Researcher: The target is bacterial redox-active disulfide protein 2, and the binder is an 83-residue minibinder.

Target sequence: MGTGCSNCQKLEENVIAAVEEAKLDLAIKYVEDMAEIASYGVMSTPALLLDDKVLSYGKVLSKEDIIKILKENL

Starting design: SNFGGVEVDPEIVKQAEPVVKELLEEIKKELPDVPEEELQEFYRLGIIGYNYNIKKKGLPPEKARERVRMMAKNFKAEYKARN

The two are predicted to dock like this:
């Protein structure tokens, strides 16, 4: 939910690693504001979104899982 | 601050309440065992998200309502997965 959420930070680390390893042309945004998070229809953090599509919530995906799910939805 | 320190526009709250309350009734009917505190959290976040989409993102009301409906869908799926 916020910057102090260790699962949220871990997911961000895995996303950065996934995008770098798979050489995806994507910009990464870390959203901490609860009002903005709610605006996407998300109640459970951490969450992974591609644009406005929620790909995962309530769990920390591995780098490998993130690569797979991003490639499937690009 | 009105919703846990998040400022919301009272007029926008009035717009959002009917759809949020309708979705809460659907959740209660489909998932009668949801604890009251989770229903209260859905209400709060549904209003906050709607307000943000109108005030900050400038979305038309129809799109903002769609996002609240998506939140309800996500809530139900998550609840079923852990129960």
């Amino acid at each position: 939910m916020g910057t102090g959420c260790s699962n949220c930070q871990k997911l961000e680390e895995n996303v950065i690693a996934a995008v770098e390893e798979a050489k995806l042309d994507l910009a990464i945004k870390y959203v901490e504001d609860m009002a903005e998070i709610a605006s996407y229809g998300v109640m459970s953090t951490p969450a992974l979104l591609l644009d406005d599509k929620v790909l995962s919530y309530g769990k920390v995906l591995s780098k490998e899982d993130i690569i797979k799910i991003l490639k499937e939805n690009l | 601050s009105n919703f846990g320190g998040v400022e919301v526009d009272p007029e926008i709250v009035k717009q959002a309440e009917p759809v949020v309350k309708e979705l809460l009734e659907e959740i209660k009917k489909e998932l009668p065992d949801v604890p009251e505190e989770e229903l209260q959290e859905f209400y709060r976040l549904g209003i906050i998200g709607y307000n943000y989409n109108i005030k900050k993102k400038g979305l038309p009301p129809e799109k903002a309502r769609e996002r609240v409906r998506m939140m309800a869908k996500n809530f139900k799926a998550e609840y079923k997965a852990r129960n």

How does this design sit on the target?

Modeller: Every structure and outcome here reflects a computed picture of the interface, not a measurement. The binder uses its second and third helices. From helix 2, L45, I48 and Y52 lie along the target helix that carries M34 to Y40, while N53 and K57 hydrogen bond to target S39. From helix 3, R67 forms a salt bridge with target D52, and N74 and E78 reach the target's G41 to S44 loop and its strand residue Y57. Binder E41, F42, L45, M71 and F75 gather around target M43.

Researcher: What does K57R+E78D do to the binder?

Modeller: Predicted binding is essentially unchanged. The arginine keeps a hydrogen bond to target S39 and adds bonding and packing with Y40. The shorter aspartate still rests against target Y57 but loses the hydrogen bond to S44. Gain and loss may cancel, and the starting design remains the baseline.

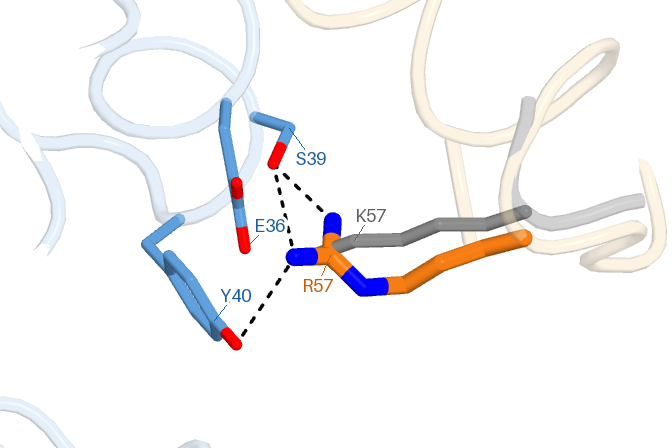
Binder K57R near target E36, S39 and Y40, with the old side chain gray, the new one orange and target residues blue. Here and below, any dashes link polar atoms that lie close in one sampled model; only those that persist from model to model count as bonds in the text.

Researcher: And N53A+K57R+A77N?

Modeller: Predicted binding is improved, and this becomes the baseline. Alanine gives up a hydrogen bond to the backbone of target S39, but binder R57 takes over that contact and leans on target Y40. Binder R67 gains bonds to the backbones of target Y40 and D52, while position 77, in helix 3, still only grazes target Y57. The small alanine may give the arginines room, though no substitution is isolated.

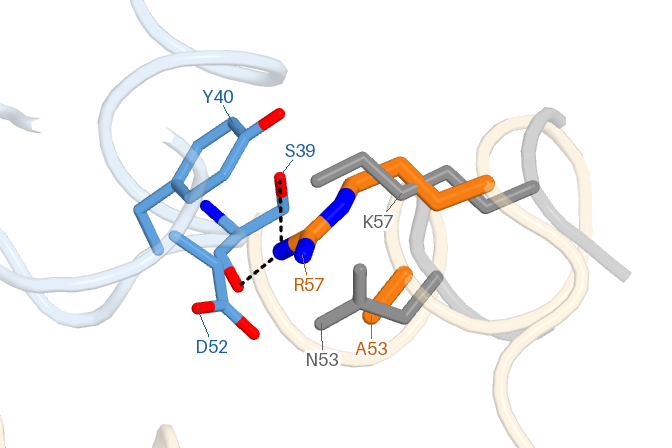
Binder K57R and N53A beside target S39, Y40 and D52.

Researcher: How does F42A+R57P+N74D compare with that baseline?

Modeller: Predicted affinity is far lower, and no reliable placement emerges. In the baseline, these positions touch target M43, bond to S39 and bond to the G41 backbone, respectively. Alanine removes hydrophobic surface, proline can disrupt a helix, and aspartate lacks asparagine's side-chain hydrogen bond donor, so any of them could contribute.

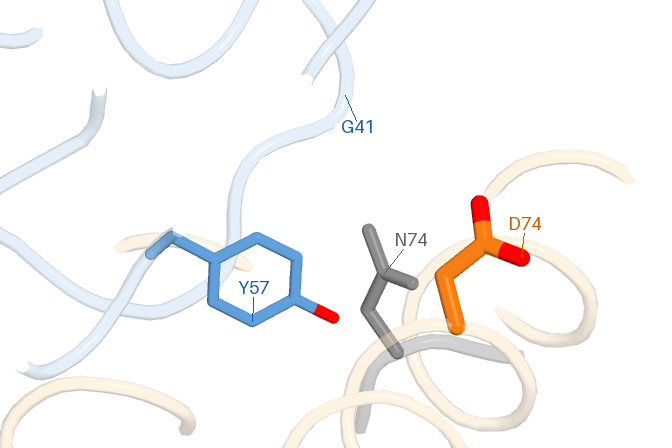
Binder N74D with target G41 and Y57.

Researcher: What about E41F+M70Q?

Modeller: The predicted effect is negative. Phenylalanine turns a glancing contact with target M43 into packing. In helix 3, methionine skims target Y40, G41 and V54, whereas glutamine brushes only G41. A polar residue may suit that patch less well, but these small contact changes do not clearly explain the drop.

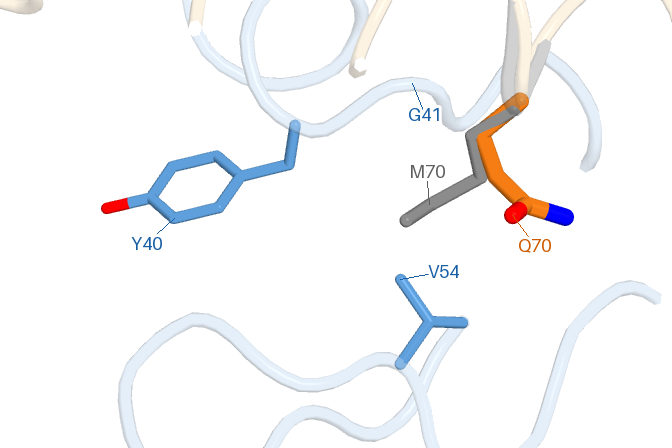
Binder M70Q near target Y40, G41 and V54.

Researcher: What comes of A53H+R57M+M70I?

Modeller: It is a much poorer predicted binder, with no dependable bound structure. Methionine cannot reproduce arginine's hydrogen bonds to target S39, and histidine adds bulk beside that same serine. Both are plausible causes, as is the branched isoleucine near target G41.

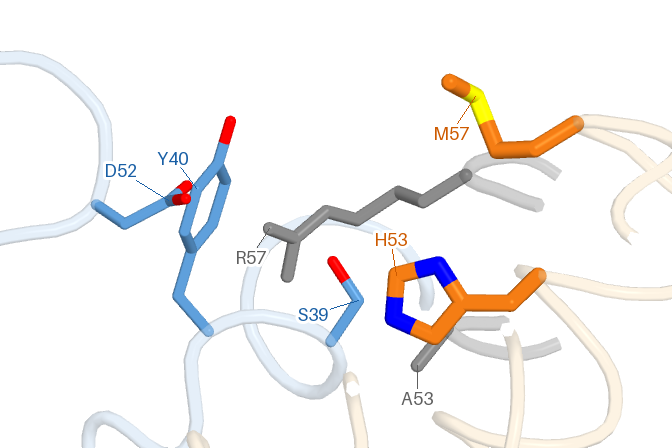
Binder R57M and A53H with target S39, Y40 and D52.

Researcher: And the round with F42M+R57V?

Modeller: Predicted binding is reduced. Methionine meets target M43 as phenylalanine does, but valine makes no lasting contact, abandoning target S39 and Y40. Binder R67 also loses its bonds to the backbones of target Y40 and D52 and shifts to that of S39. This suggests that one arginine helps position the other.

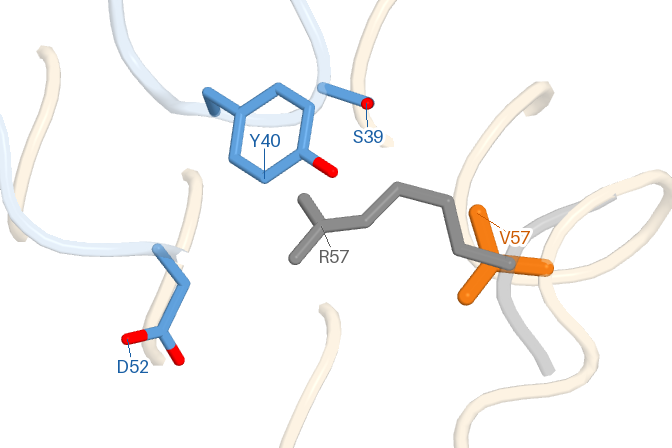
Binder R57V beside target S39, Y40 and D52.

Researcher: What happens with V8L+V34I+A53N?

Modeller: Predicted affinity is lower. Binder positions 8 and 34 lie in loops with no persistent target contact, before or after. The restored asparagine regains its bond to the backbone of target S39, but binder R57 loses its own, and R67 lets go of target Y40. Asparagine may compete with the arginines, although the loop substitutions could matter indirectly.

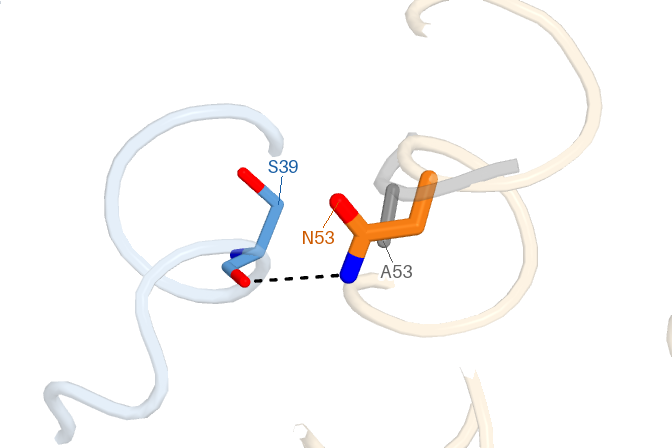
Binder A53N next to target S39.

Researcher: How does E41V+R67Y fare?

Modeller: Predicted binding is sharply reduced, and the binder's placement becomes uncertain. In the baseline, binder E41 only grazes target M43, whereas R67 engages target S39, Y40 and D52. Tyrosine has no positive charge to pair with that aspartate, making it the likelier cause.

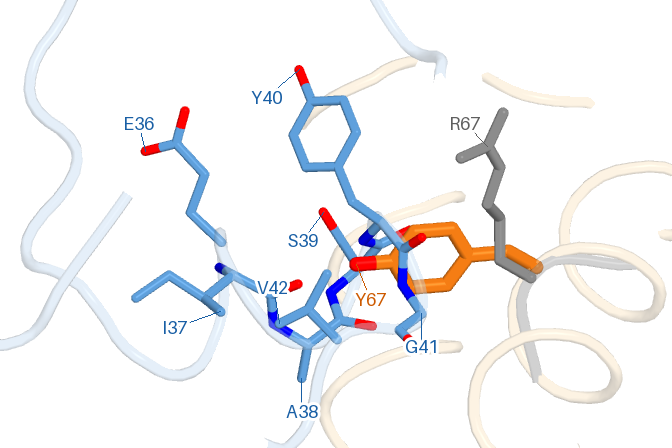
Binder R67Y, laid onto the earlier design's pose, with target E36, I37, A38, S39, Y40, G41 and V42.

Researcher: What about V19I+I27L+M71L?

Modeller: This is a better predicted binder, and all three substitutions enter the baseline. Binder positions 19 and 27, in helix 1, stay out of the interface. L71 keeps methionine's contacts with target A38, G41 and M43 and adds V42. Binder M70 now rests on target G41, and binder N74 bonds to the backbones of target M43 and S44, although binder F42 loses its packing. Leucine may seat helix 3 more snugly against the loop, but the helix 1 changes could share the credit.

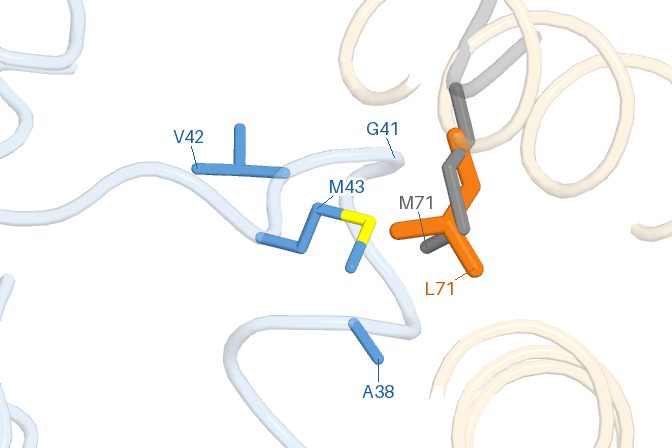
Binder M71L among target A38, G41, V42 and M43.

Researcher: From there, what does I48M+R67H+L71W do?

Modeller: The predicted effect is strongly negative, leaving no trustworthy complex to inspect. Histidine is shorter than arginine and mostly neutral, so it probably loses the salt bridge to target D52. Tryptophan may crowd the target loop around G41, and methionine could disturb the contact with A35.

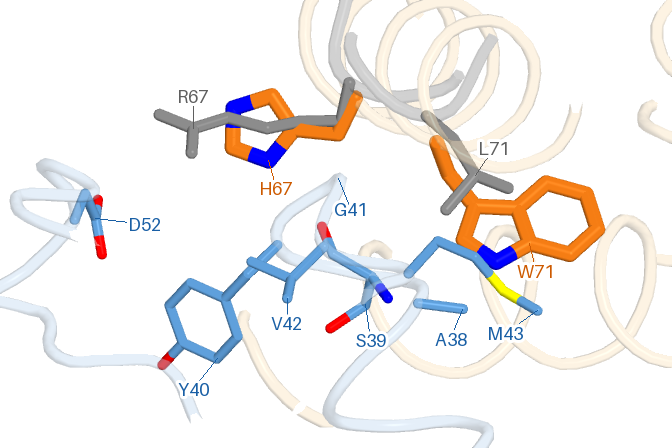
Binder R67H and L71W with target A38 to M43 and D52.

Researcher: And Y52L+R67H+E78H?

Modeller: Predicted affinity is much lower, and the arrangement is unresolved. Leucine cannot supply tyrosine's hydrogen bond to target E36, and histidine replaces the glutamate lying against target S44 and Y57. R67H recurs from the previous round, which points toward the lost arginine without isolating it.

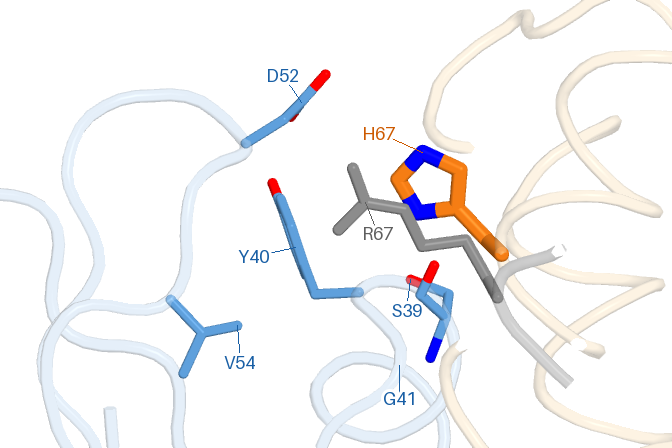
Binder R67H near target S39, Y40, G41, D52 and V54.

Researcher: What is the result of L45W+L71H+N74Y?

Modeller: Predicted binding is reduced. Tryptophan keeps target M34 and M43 but loses A38, and histidine retains only G41 from leucine's patch. Tyrosine spreads over target G41, V42, V54 and Y57, yet gives up the hydrogen bonds to M43 and S44. Binder F75 also leaves target M43. The added aromatic surface apparently fails to make up for the lost fit and bonding.

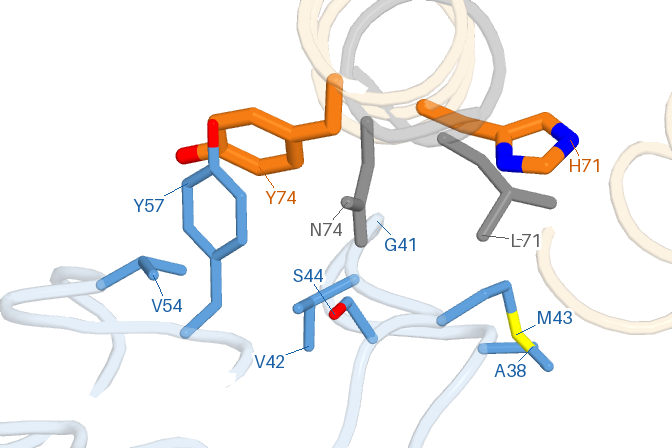
Binder N74Y and L71H with target A38, G41 to S44, V54 and Y57.

Researcher: How about G49W+L71S+N77I?

Modeller: That is a far poorer predicted binder, and its position cannot be assigned reliably. Binder G49, in helix 2, lies close to target A35, A38 and S39, where tryptophan probably has no room. Serine removes most of leucine's hydrophobic surface, and isoleucine cannot make the hydrogen bond that binder N77 now forms with target Y57.

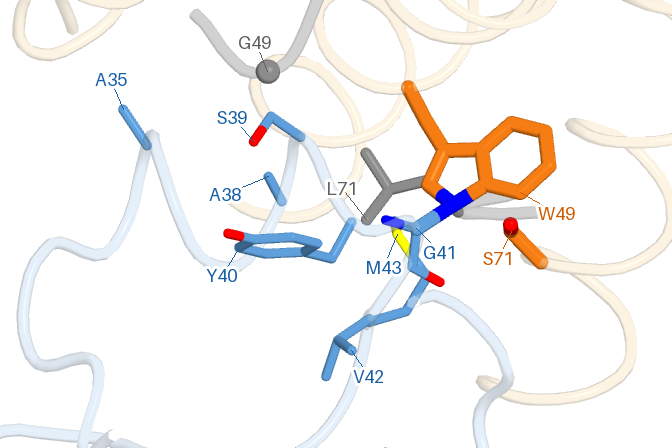
Binder L71S and G49W with target A35 and A38 to M43.

Researcher: What does R57V+F75Y give?

Modeller: Predicted binding is greatly reduced. Valine again loses target S39 and Y40, and binder R67 again loses its bonds to the backbones of target Y40 and D52. Tyrosine stays on target M43, joined by binder E41 and F42, but binder L71 loses target A38. The repeated pattern implicates valine, while a hydroxyl in a hydrophobic cluster may add a cost.

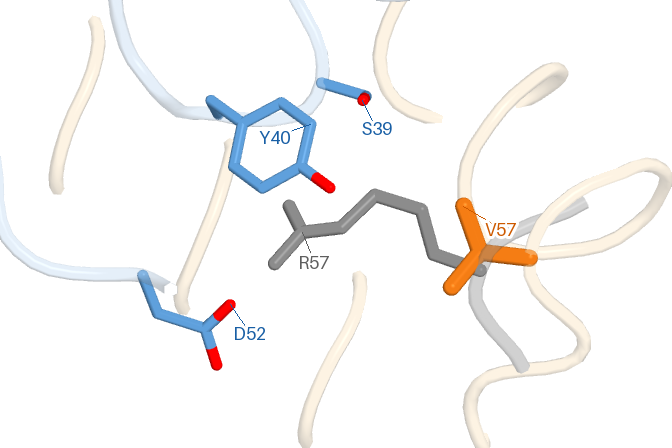
Binder R57V with target S39, Y40 and D52.

Researcher: What happens with R67I+L71Y+N77L?

Modeller: The predicted effect is heavily negative, with no convincing bound arrangement. Isoleucine cannot form the salt bridge to target D52, nor can leucine keep the hydrogen bond to target Y57. Tyrosine may also be too large for the patch formed by target A38, G41, V42 and M43.

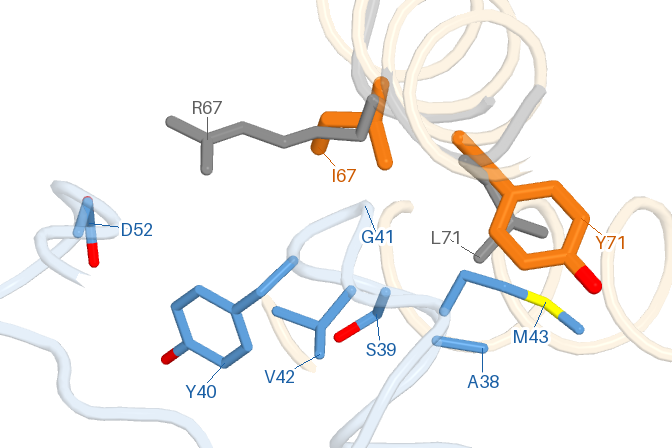
Binder R67I and L71Y with target A38 to M43 and D52.

Researcher: And K73D+E78D?

Modeller: Predicted affinity is higher, so both join the baseline. Position 73, in helix 3, goes from no stable contact to brushing target Y57. Position 78 goes from packing against target S44 and Y57 to just grazing S44. These contacts do not explain the gain. Altered charge could matter, but neither substitution appears alone.

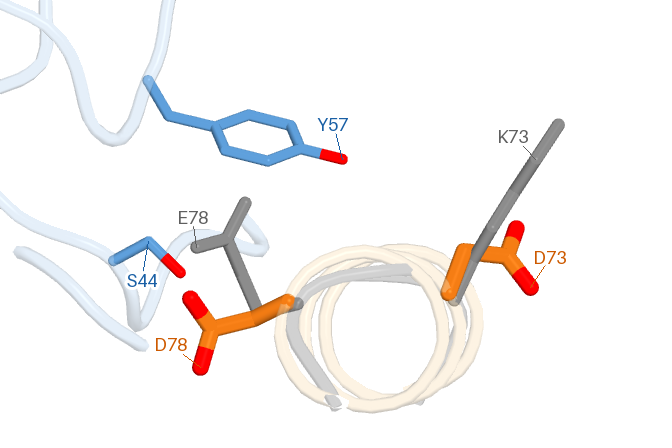
Binder E78D and K73D near target S44 and Y57.

Researcher: How does Y52E+A53N+R57H compare?

Modeller: Predicted binding is severely reduced, and the binder has no clear placement. Glutamate removes the ring lying on target A35, E36 and S39, and its negative charge may repel E36. Histidine probably lacks arginine's reach toward target S39 and Y40, and asparagine at binder position 53 again accompanies a drop.

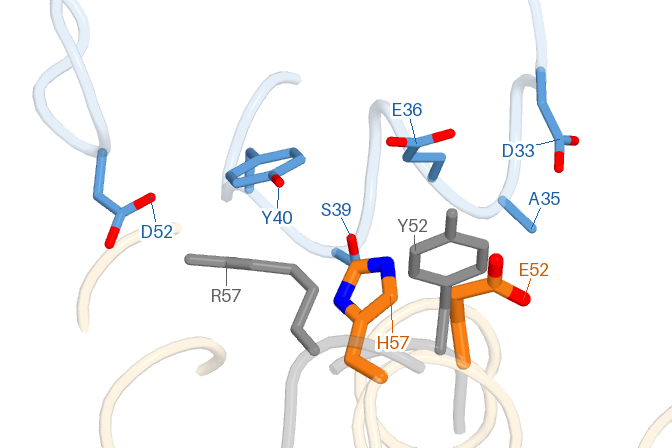
Binder Y52E and R57H with target D33, A35, E36, S39, Y40 and D52.

Researcher: Which design is best overall?

Modeller: The baseline carrying V19I+I27L+N53A+K57R+M71L+K73D+A77N+E78D. It is a far better predicted binder than the starting design, and its interface is modelled with confidence.

Final design: SNFGGVEVDPEIVKQAEPIVKELLEELKKELPDVPEEELQEFYRLGIIGYNYAIKKRGLPPEKARERVRMLADNFKNDYKARN

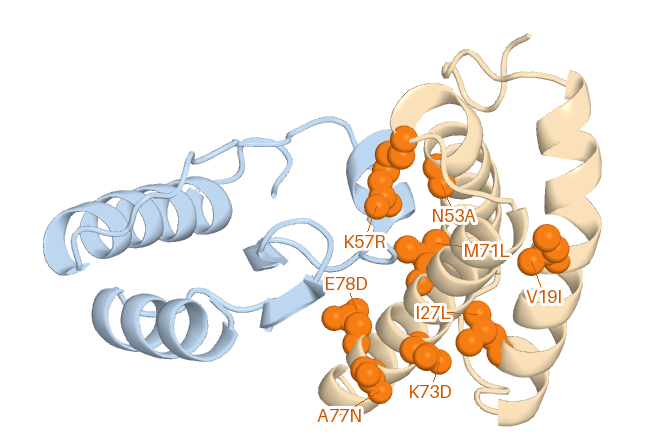
The whole final complex, with the target pale blue, the binder pale orange and the side chains that differ from the start as orange spheres.

Researcher: What does this target want from a binder?

Modeller: The predictions favor a fitted hydrophobic center bordered by hydrogen bonds. Binder L45, L71 and F75 surround target M43, and leucine appears to suit position 71, where every design with an aromatic or polar replacement fares worse. Along the target helix, binder I48 covers target A35, and binder Y52 supplies both a ring for packing and a hydroxyl for target E36.

At one edge, they favor arginines at binder positions 57 and 67, which together engage target S39, Y40 and D52, with small residues at binder positions 49 and 53. At the other, asparagines at binder positions 74 and 77 provide hydrogen bonds to target M43, S44 and Y57. Aspartates at binder positions 73 and 78 are favored as a pair, for unclear reasons.

Because the substitutions come in groups, these individual preferences are inferences. Taken together, the predictions argue against replacing either arginine, adding bulk beside target S39, putting a negative charge next to target E36, or trading the hydrogen-bonding asparagines for extra hydrophobic surface.